# Substitutions in a minibinder against an ABC-type transport auxiliary lipoprotein

The target is an ABC-type transport auxiliary lipoprotein component domain-containing protein from unclassified Candidatus Omnitrophota.

Target sequence: MKKNLFFITLSLIVLSGCGYTTRSAVSSSGSSIYVENFVNKIDIAKETSDEAVYYAYRPGMESDITRQIINRFIYDGNYLVTDAKNAHFLLKGQLVEFKREPLRYDANDNVIEYRLSLVTNIELDDNRQGSVVWQESNFAGESTYRTTDQYAKPENTAIKEAVDDLARRIVERTVENW

Starting binder: MEYTKEEIREEFEKFLQQKQKKAVPDLTYEEILEEISGLPEDAFEFVFEQFLKSHPEFLESYQNQ

Predicted starting complex, target first:
């Protein structure tokens, strides 16, 4: 009885997504892109001690941004999205600011509507030429939400919308003729 | 007619292959599927939602399960 048979069976369940051997062929045959995990550059200790601002920014928000960009590229279809760093293009980004700004107040000066903004610095590299294709500073995605009435939505929903808006805009920028 | 979740997933895989073919015309559909299968499963969540929206017969069956 071989432990290797059990391990092989378990590996087929767990490792079935491993793209070990075909990625160099993809990089040579067409338009592929690797989306690098976004890096958090928001310095919570330097900004405000306001717990509302800290609560709005959540650890892992940069991973959510990365994931939605990948989803949007797959839907767009102009690039084969791969997890190989040897892809033709490499998209990099930094999350540099998360803002929640009052938009509207009621008669008692309570905020009834907010704008959320996710601000990034992004860069597209051409790995075949070893060069930067473009950079954008302060590239933002946005959403709004109301806090009261029949149109209110949870802040978490508005954050997801801002992430999606940012991802959509990044994909649009990347597929633009440059 | 009802579709199983497995049948809907098979059609979704065809949809993905066709979407990606434009970017890499020299790859076979099998090679394309192999490359995108290396991505984590949650990388397809939005795309699957859009697929169901564009195929109401699948959406209806999927929601009834």
């Amino acid at each position: 009885m071989k432990k290797n048979l059990f391990f092989i069976t378990l590996s087929l369940i767990v490792l079935s997504g491993c793209g070990y051997t075909t990625r160099s062929a993809v990089s040579s045959s067409g338009s592929s892109i690797y989306v690098e995990n976004f890096v958090n550059k928001i310095d919570i200790a330097k900004e405000t001690s306001d717990e509302a601002v800290y609560y709005a920014y959540r650890p892992g928000m940069e991973s959510d941004i990365t994931r939605q960009i990948i989803n949007r590229f797959i839907y767009d279809g102009n690039y084969l999205v791969t997890d190989a760093k040897n892809a033709h293009f490499l998209l990099k980004g930094q999350l540099v600011e998360f803002k929640r700004e009052p938009l509207r107040y009621d008669a008692n000066d309570n905020v009834i509507e907010y704008r959320l903004s996710l601000v990034t610095n992004i860069e597209l590299d051409d790995n075949r030429q070893g060069s930067v294709v473009w950079q954008e500073s302060n590239f933002a995605g946005e959403s709004t939400y109301r806090t009261t009435d029949q149109y209110a939505k949870p802040e978490n929903t508005a954050i997801k919308e801002a992430v999606d808006d940012l991802a959509r805009r990044i994909v649009e920028r990347t597929v633009e003729n440059w | 007619m009802e579709y199983t979740k497995e049948e809907i997933r098979e059609e979704f895989e065809k949809f993905l292959q066709q979407k990606q073919k434009k970017a890499v015309p020299d790859l076979t559909y099998e090679e394309i599927l192999e490359e995108i299968s290396g991505l984590p499963e949650d990388a397809f969540e939005f795309v699957f939602e859009q697929f169901l929206k564009s195929h109401p017969e699948f959406l209806e069956s999927y929601q009834n399960q």

All structures and binding outcomes here are computed predictions, not experimental measurements.

## Trial 1: F46K

F46K greatly underperforms the starting design in silico. In the binder's third helix, F46 lies against target N71, R72 and Y75. With lysine, no reliable pose emerges, perhaps because a flexible, charged chain replaces the ring poorly beside an arginine.

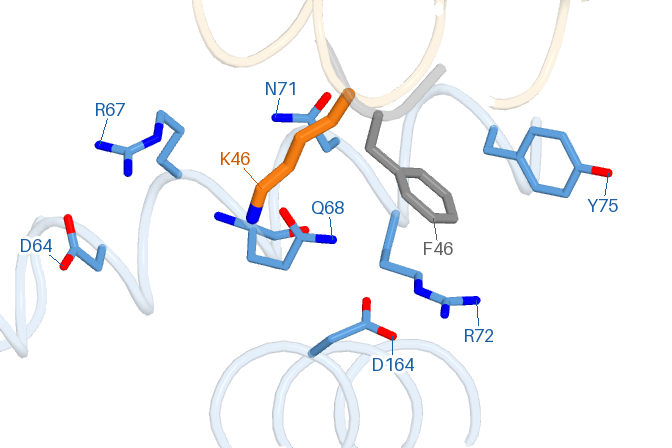
F46K laid onto the earlier pose near target N71, R72 and Y75, with the old side chain gray, the new orange and target residues blue. Only one of the repeated predictions is pictured each time, with dashes for its possible hydrogen bonds; the description keeps to bonds found in a majority of the models.

## Trial 2: L16F/F44Y

Predicted binding is reduced by L16F/F44Y. In the first helix, F16 meets target I74, which leucine only grazed, but position 44 loses that same partner. The binder shifts, and its Q20 lets go of target L80 and V81. Neither substitution can be blamed alone.

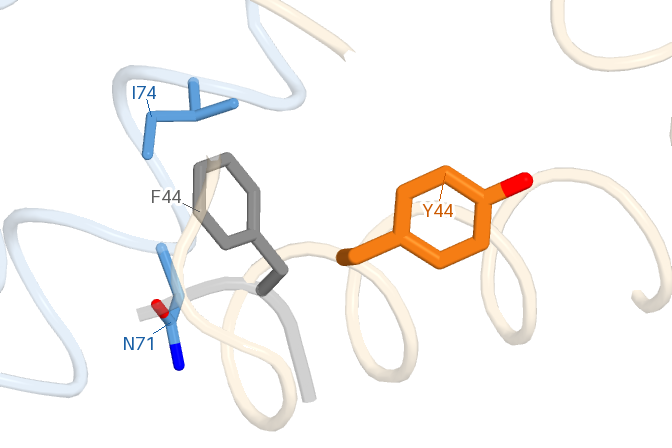
F44Y with target N71 and I74.

## Trial 3: A23Y

With A23Y, the model finds binding far less likely. First-helix A23 rests on target Y79 and L80 and makes a backbone hydrogen bond with S31. The variant has no dependable pose, suggesting too little room for a ring.

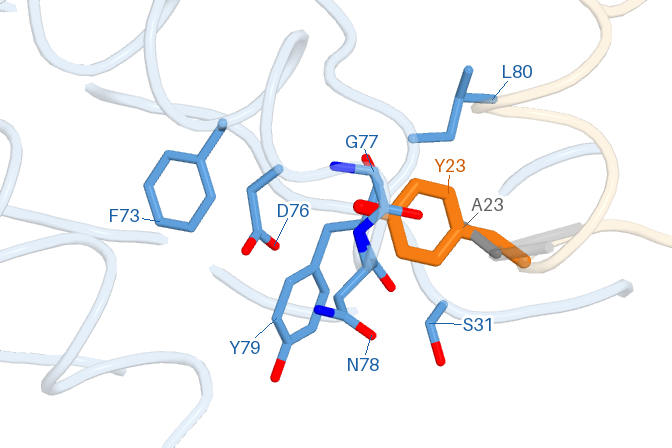
A23Y laid onto the earlier pose near target S31, Y79 and L80.

## Trial 4: L39F

L39F sharply reduces predicted binding. Loop residue L39 nestles against target V81, T82 and D83, whereas the variant cannot be placed with confidence. Phenylalanine is also hydrophobic, so its bulk or shape is the likely problem.

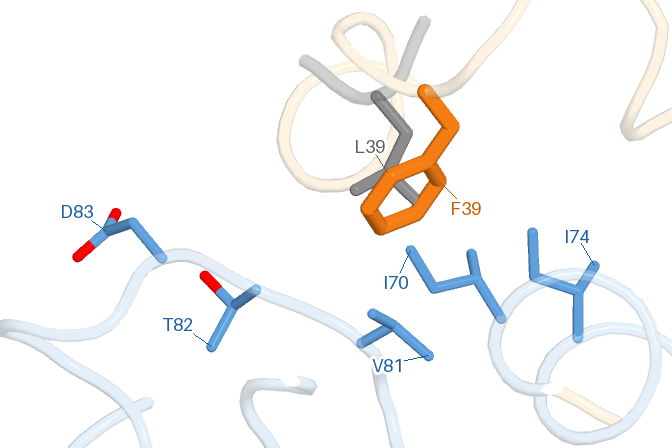
L39F with target V81, T82 and D83.

## Trial 5: V47I

V47I underperforms by a wide margin in silico. Third-helix V47 sits against target N71, I74 and Y75. Isoleucine adds just one carbon yet leaves the pose uncertain, which suggests a tight fit.

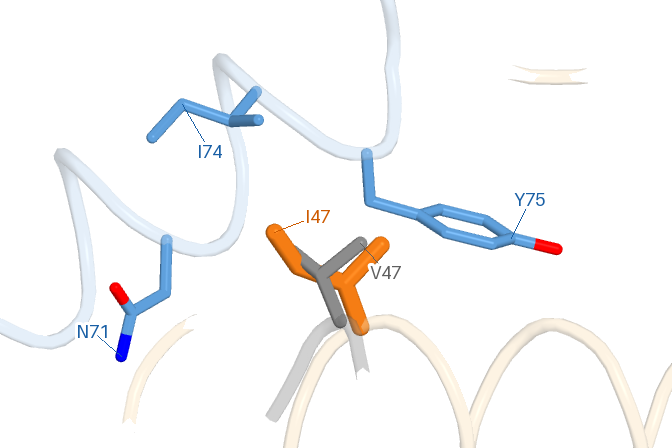
V47I with target N71, I74 and Y75.

## Trial 6: K22E/I32L

The K22E/I32L variant is much less likely to bind, by the model, and has no reliable pose. Binder K22 only brushes target G77 and N78, and I32, in the second helix, makes no lasting target contact. These contacts do not explain the loss.

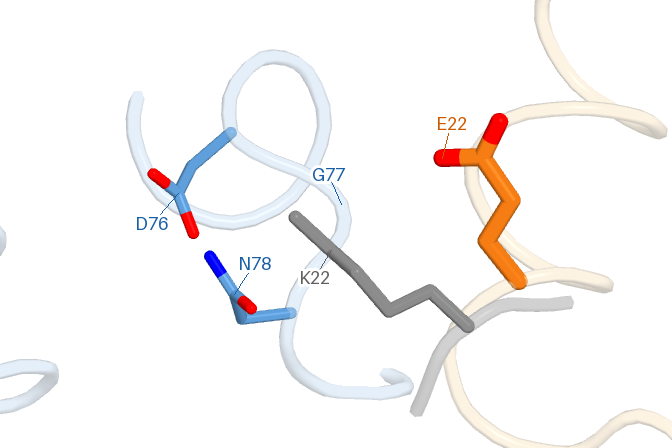
K22E with target D76, G77 and N78.

## Trial 7: K22T/D26N

K22T/D26N lowers predicted binding, again leaving the pose uncertain. Like K22, binder loop residue D26 is peripheral, grazing target S29. Both pairs that remove K22 fare poorly, but neither isolates its role.

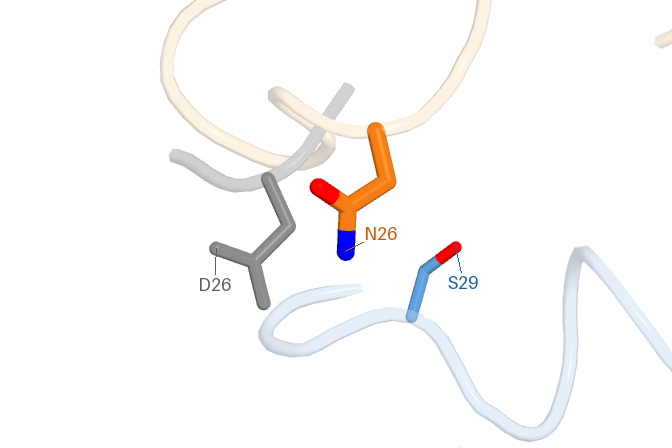
D26N with target S29.

## Trial 8: A43E

A43E underperforms in silico, with no trustworthy pose. The backbone of third-helix A43 hydrogen-bonds to target N71, and a long, charged side chain may hinder so close an approach. The starting binder remains the working design.

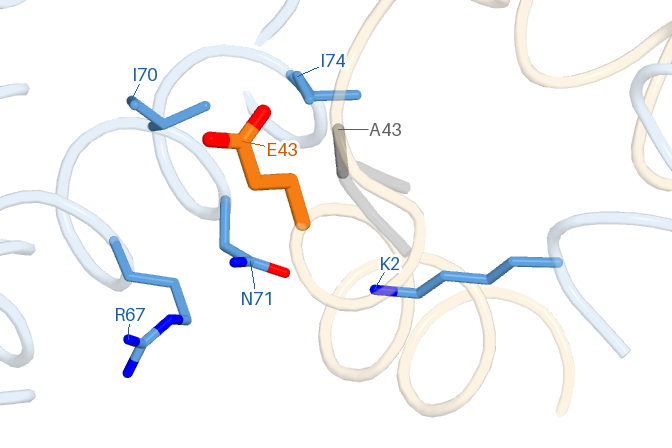
A43E with target R67, I70, N71 and I74.

## Trial 9: S54E

Predicted binding improves with S54E, which becomes the working design. This third-helix serine has no stable target contact, while the longer glutamate hydrogen-bonds to target Y75. The pose shifts and binder F15 also meets Y75, so better engagement of this tyrosine may account for the gain.

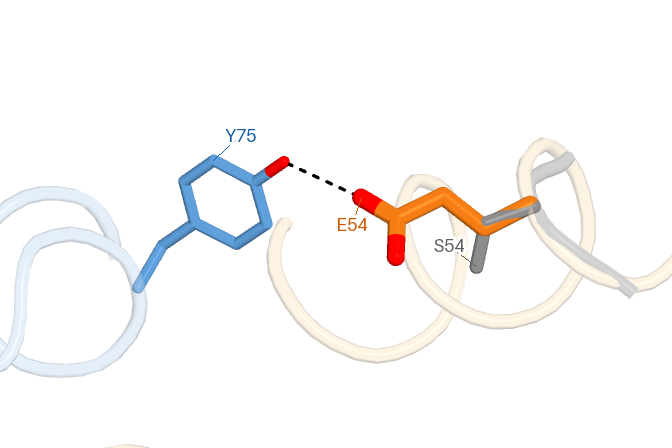
S54E with target Y75, the old binder laid onto the new pose.

## Trial 10: L39I

L39I outperforms the working design in silico and is carried forward. Isoleucine keeps target V81 and T82 but leaves D83. The binder shifts, bringing its L16, Q20 and K19 against target I74 while giving up hydrogen bonds to the backbones of S31, I74 and Y75. Branching nearer the backbone may allow better hydrophobic packing without phenylalanine's bulk.

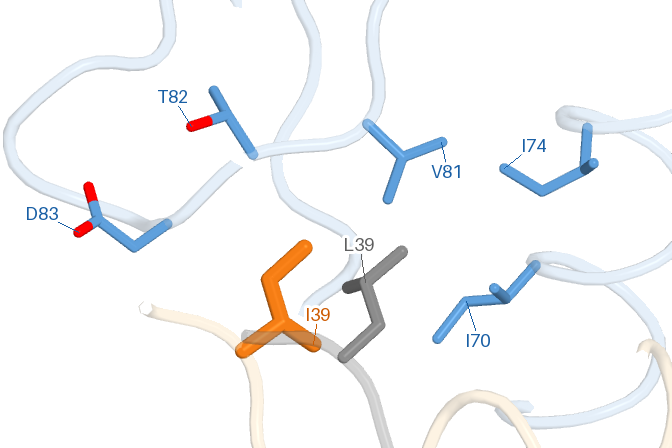
L39I with target V81, T82 and D83.

## Trial 11: A23G

A23G makes binding far less likely, by the model. Binder A23 now makes a backbone hydrogen bond with target G77 and lies against N78, Y79 and L80. Glycine keeps the bond but loses the packing, and may loosen the helix. Together with A23Y, this suggests that the site suits a small side chain.

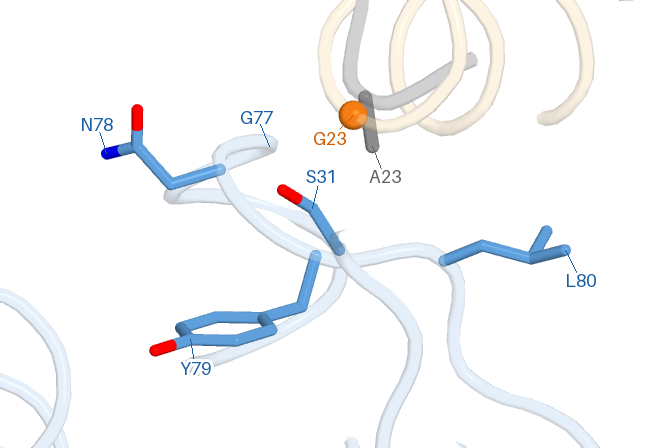
A23G with target G77, N78, Y79 and L80.

## Trial 12: E45A

Predicted binding falls steeply with E45A. In the working design, third-helix E45 forms a salt bridge with target R67, and alanine has no persistent contact. Binder L16, K19 and Q20 also leave target I74, so the charge pair may help seat the wider interface.

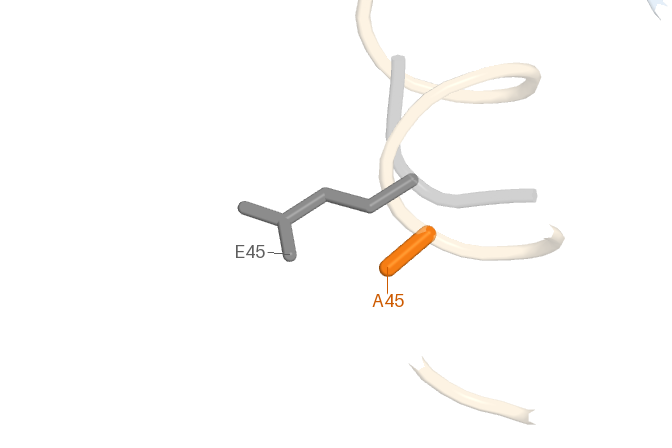
E45A, the old binder laid onto the new pose, with no target residue near enough to draw.

## Trial 13: L27H

L27H heavily underperforms in silico. Loop residue L27 rests on target A25, whereas the more polar histidine only skims L80. The pose moves and binder L16 and K19 leave target I74, suggesting that this nonpolar contact helps position the first helix.

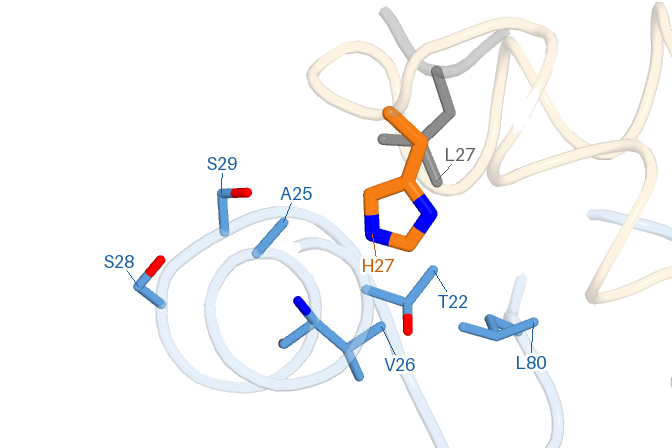
L27H with target A25, V26 and L80.

## Trial 14: E35A/Q50N

E35A/Q50N is more likely to bind, by the model, and becomes the working design. Second-helix A35 stays against target L80, exchanging glutamate's hydrogen bonds to T82 and N86 for one from its backbone to T82. In the third helix, N50 trades glutamine's packing on target Y75 for a hydrogen bond to N71. Binder Q20 also gains bonds to the backbones of target I74 and Y79. Shorter side chains may fit better, but their contributions cannot be separated.

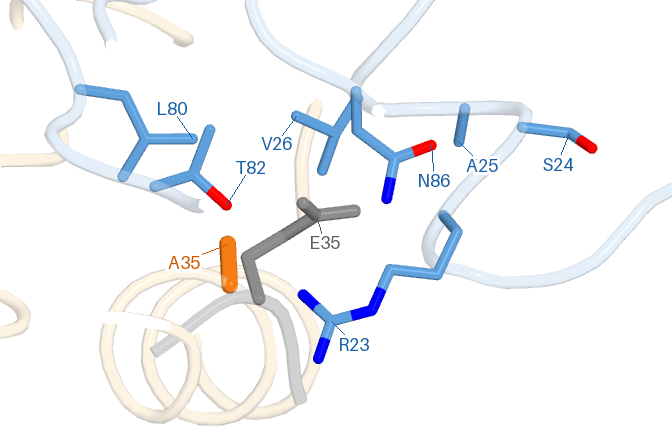
E35A with target L80, T82 and N86.

## Trial 15: G38R

Predicted binding is essentially unchanged by G38R, which is not kept. At the end of the second helix, arginine lies against target D83, which glycine scarcely reaches. Despite the opposite charges, no salt bridge appears.

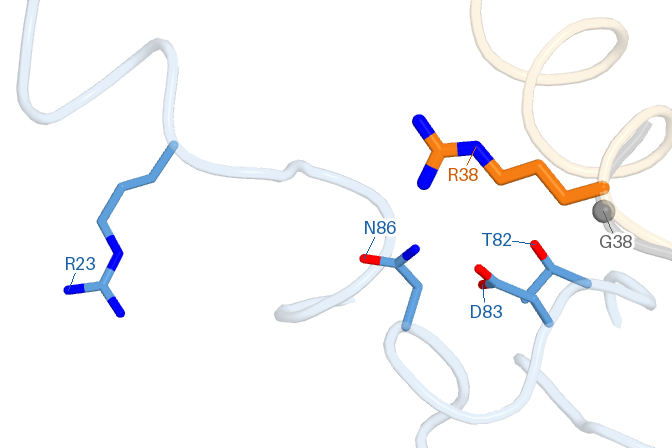
G38R with target T82 and D83.

## The final design and what the predictions favor

The best design carries E35A/L39I/Q50N/S54E. It far outperforms the start in silico, and its interface is predicted with confidence.

Final binder: MEYTKEEIREEFEKFLQQKQKKAVPDLTYEEILEAISGIPEDAFEFVFENFLKEHPEFLESYQNQ

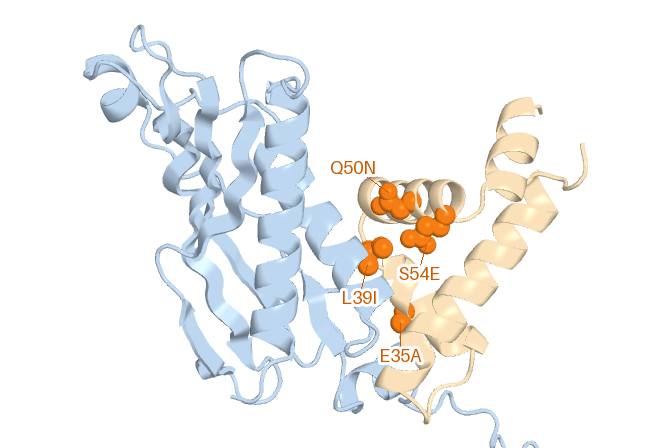
The final complex, with the target pale blue, the binder pale orange and substituted side chains as orange spheres.

The predictions favor a binder that covers the target helix from R67 to Y75 and the following loop through T82. Target I74 and Y75 take nonpolar packing from binder F15, L16, V47 and the chain of K19, while target L80 meets binder A23, V24, A35 and I36. Fit appears as important as hydrophobicity: the preferred binder residues are alanine at 23, leucine at 27, isoleucine at 39, alanine at 43, phenylalanine at 46 and valine at 47.

Among polar binder residues, the model favors Q20 bonding to the target backbone, E54 reaching Y75, and N50, tested only with A35, bonding to N71. Glutamate is preferred to alanine at 45, although its salt bridge is absent from the final interface. The predictions argue against tyrosine or glycine at 23, histidine at 27, phenylalanine at 39, glutamate at 43, lysine at 46 and even one extra carbon at 47.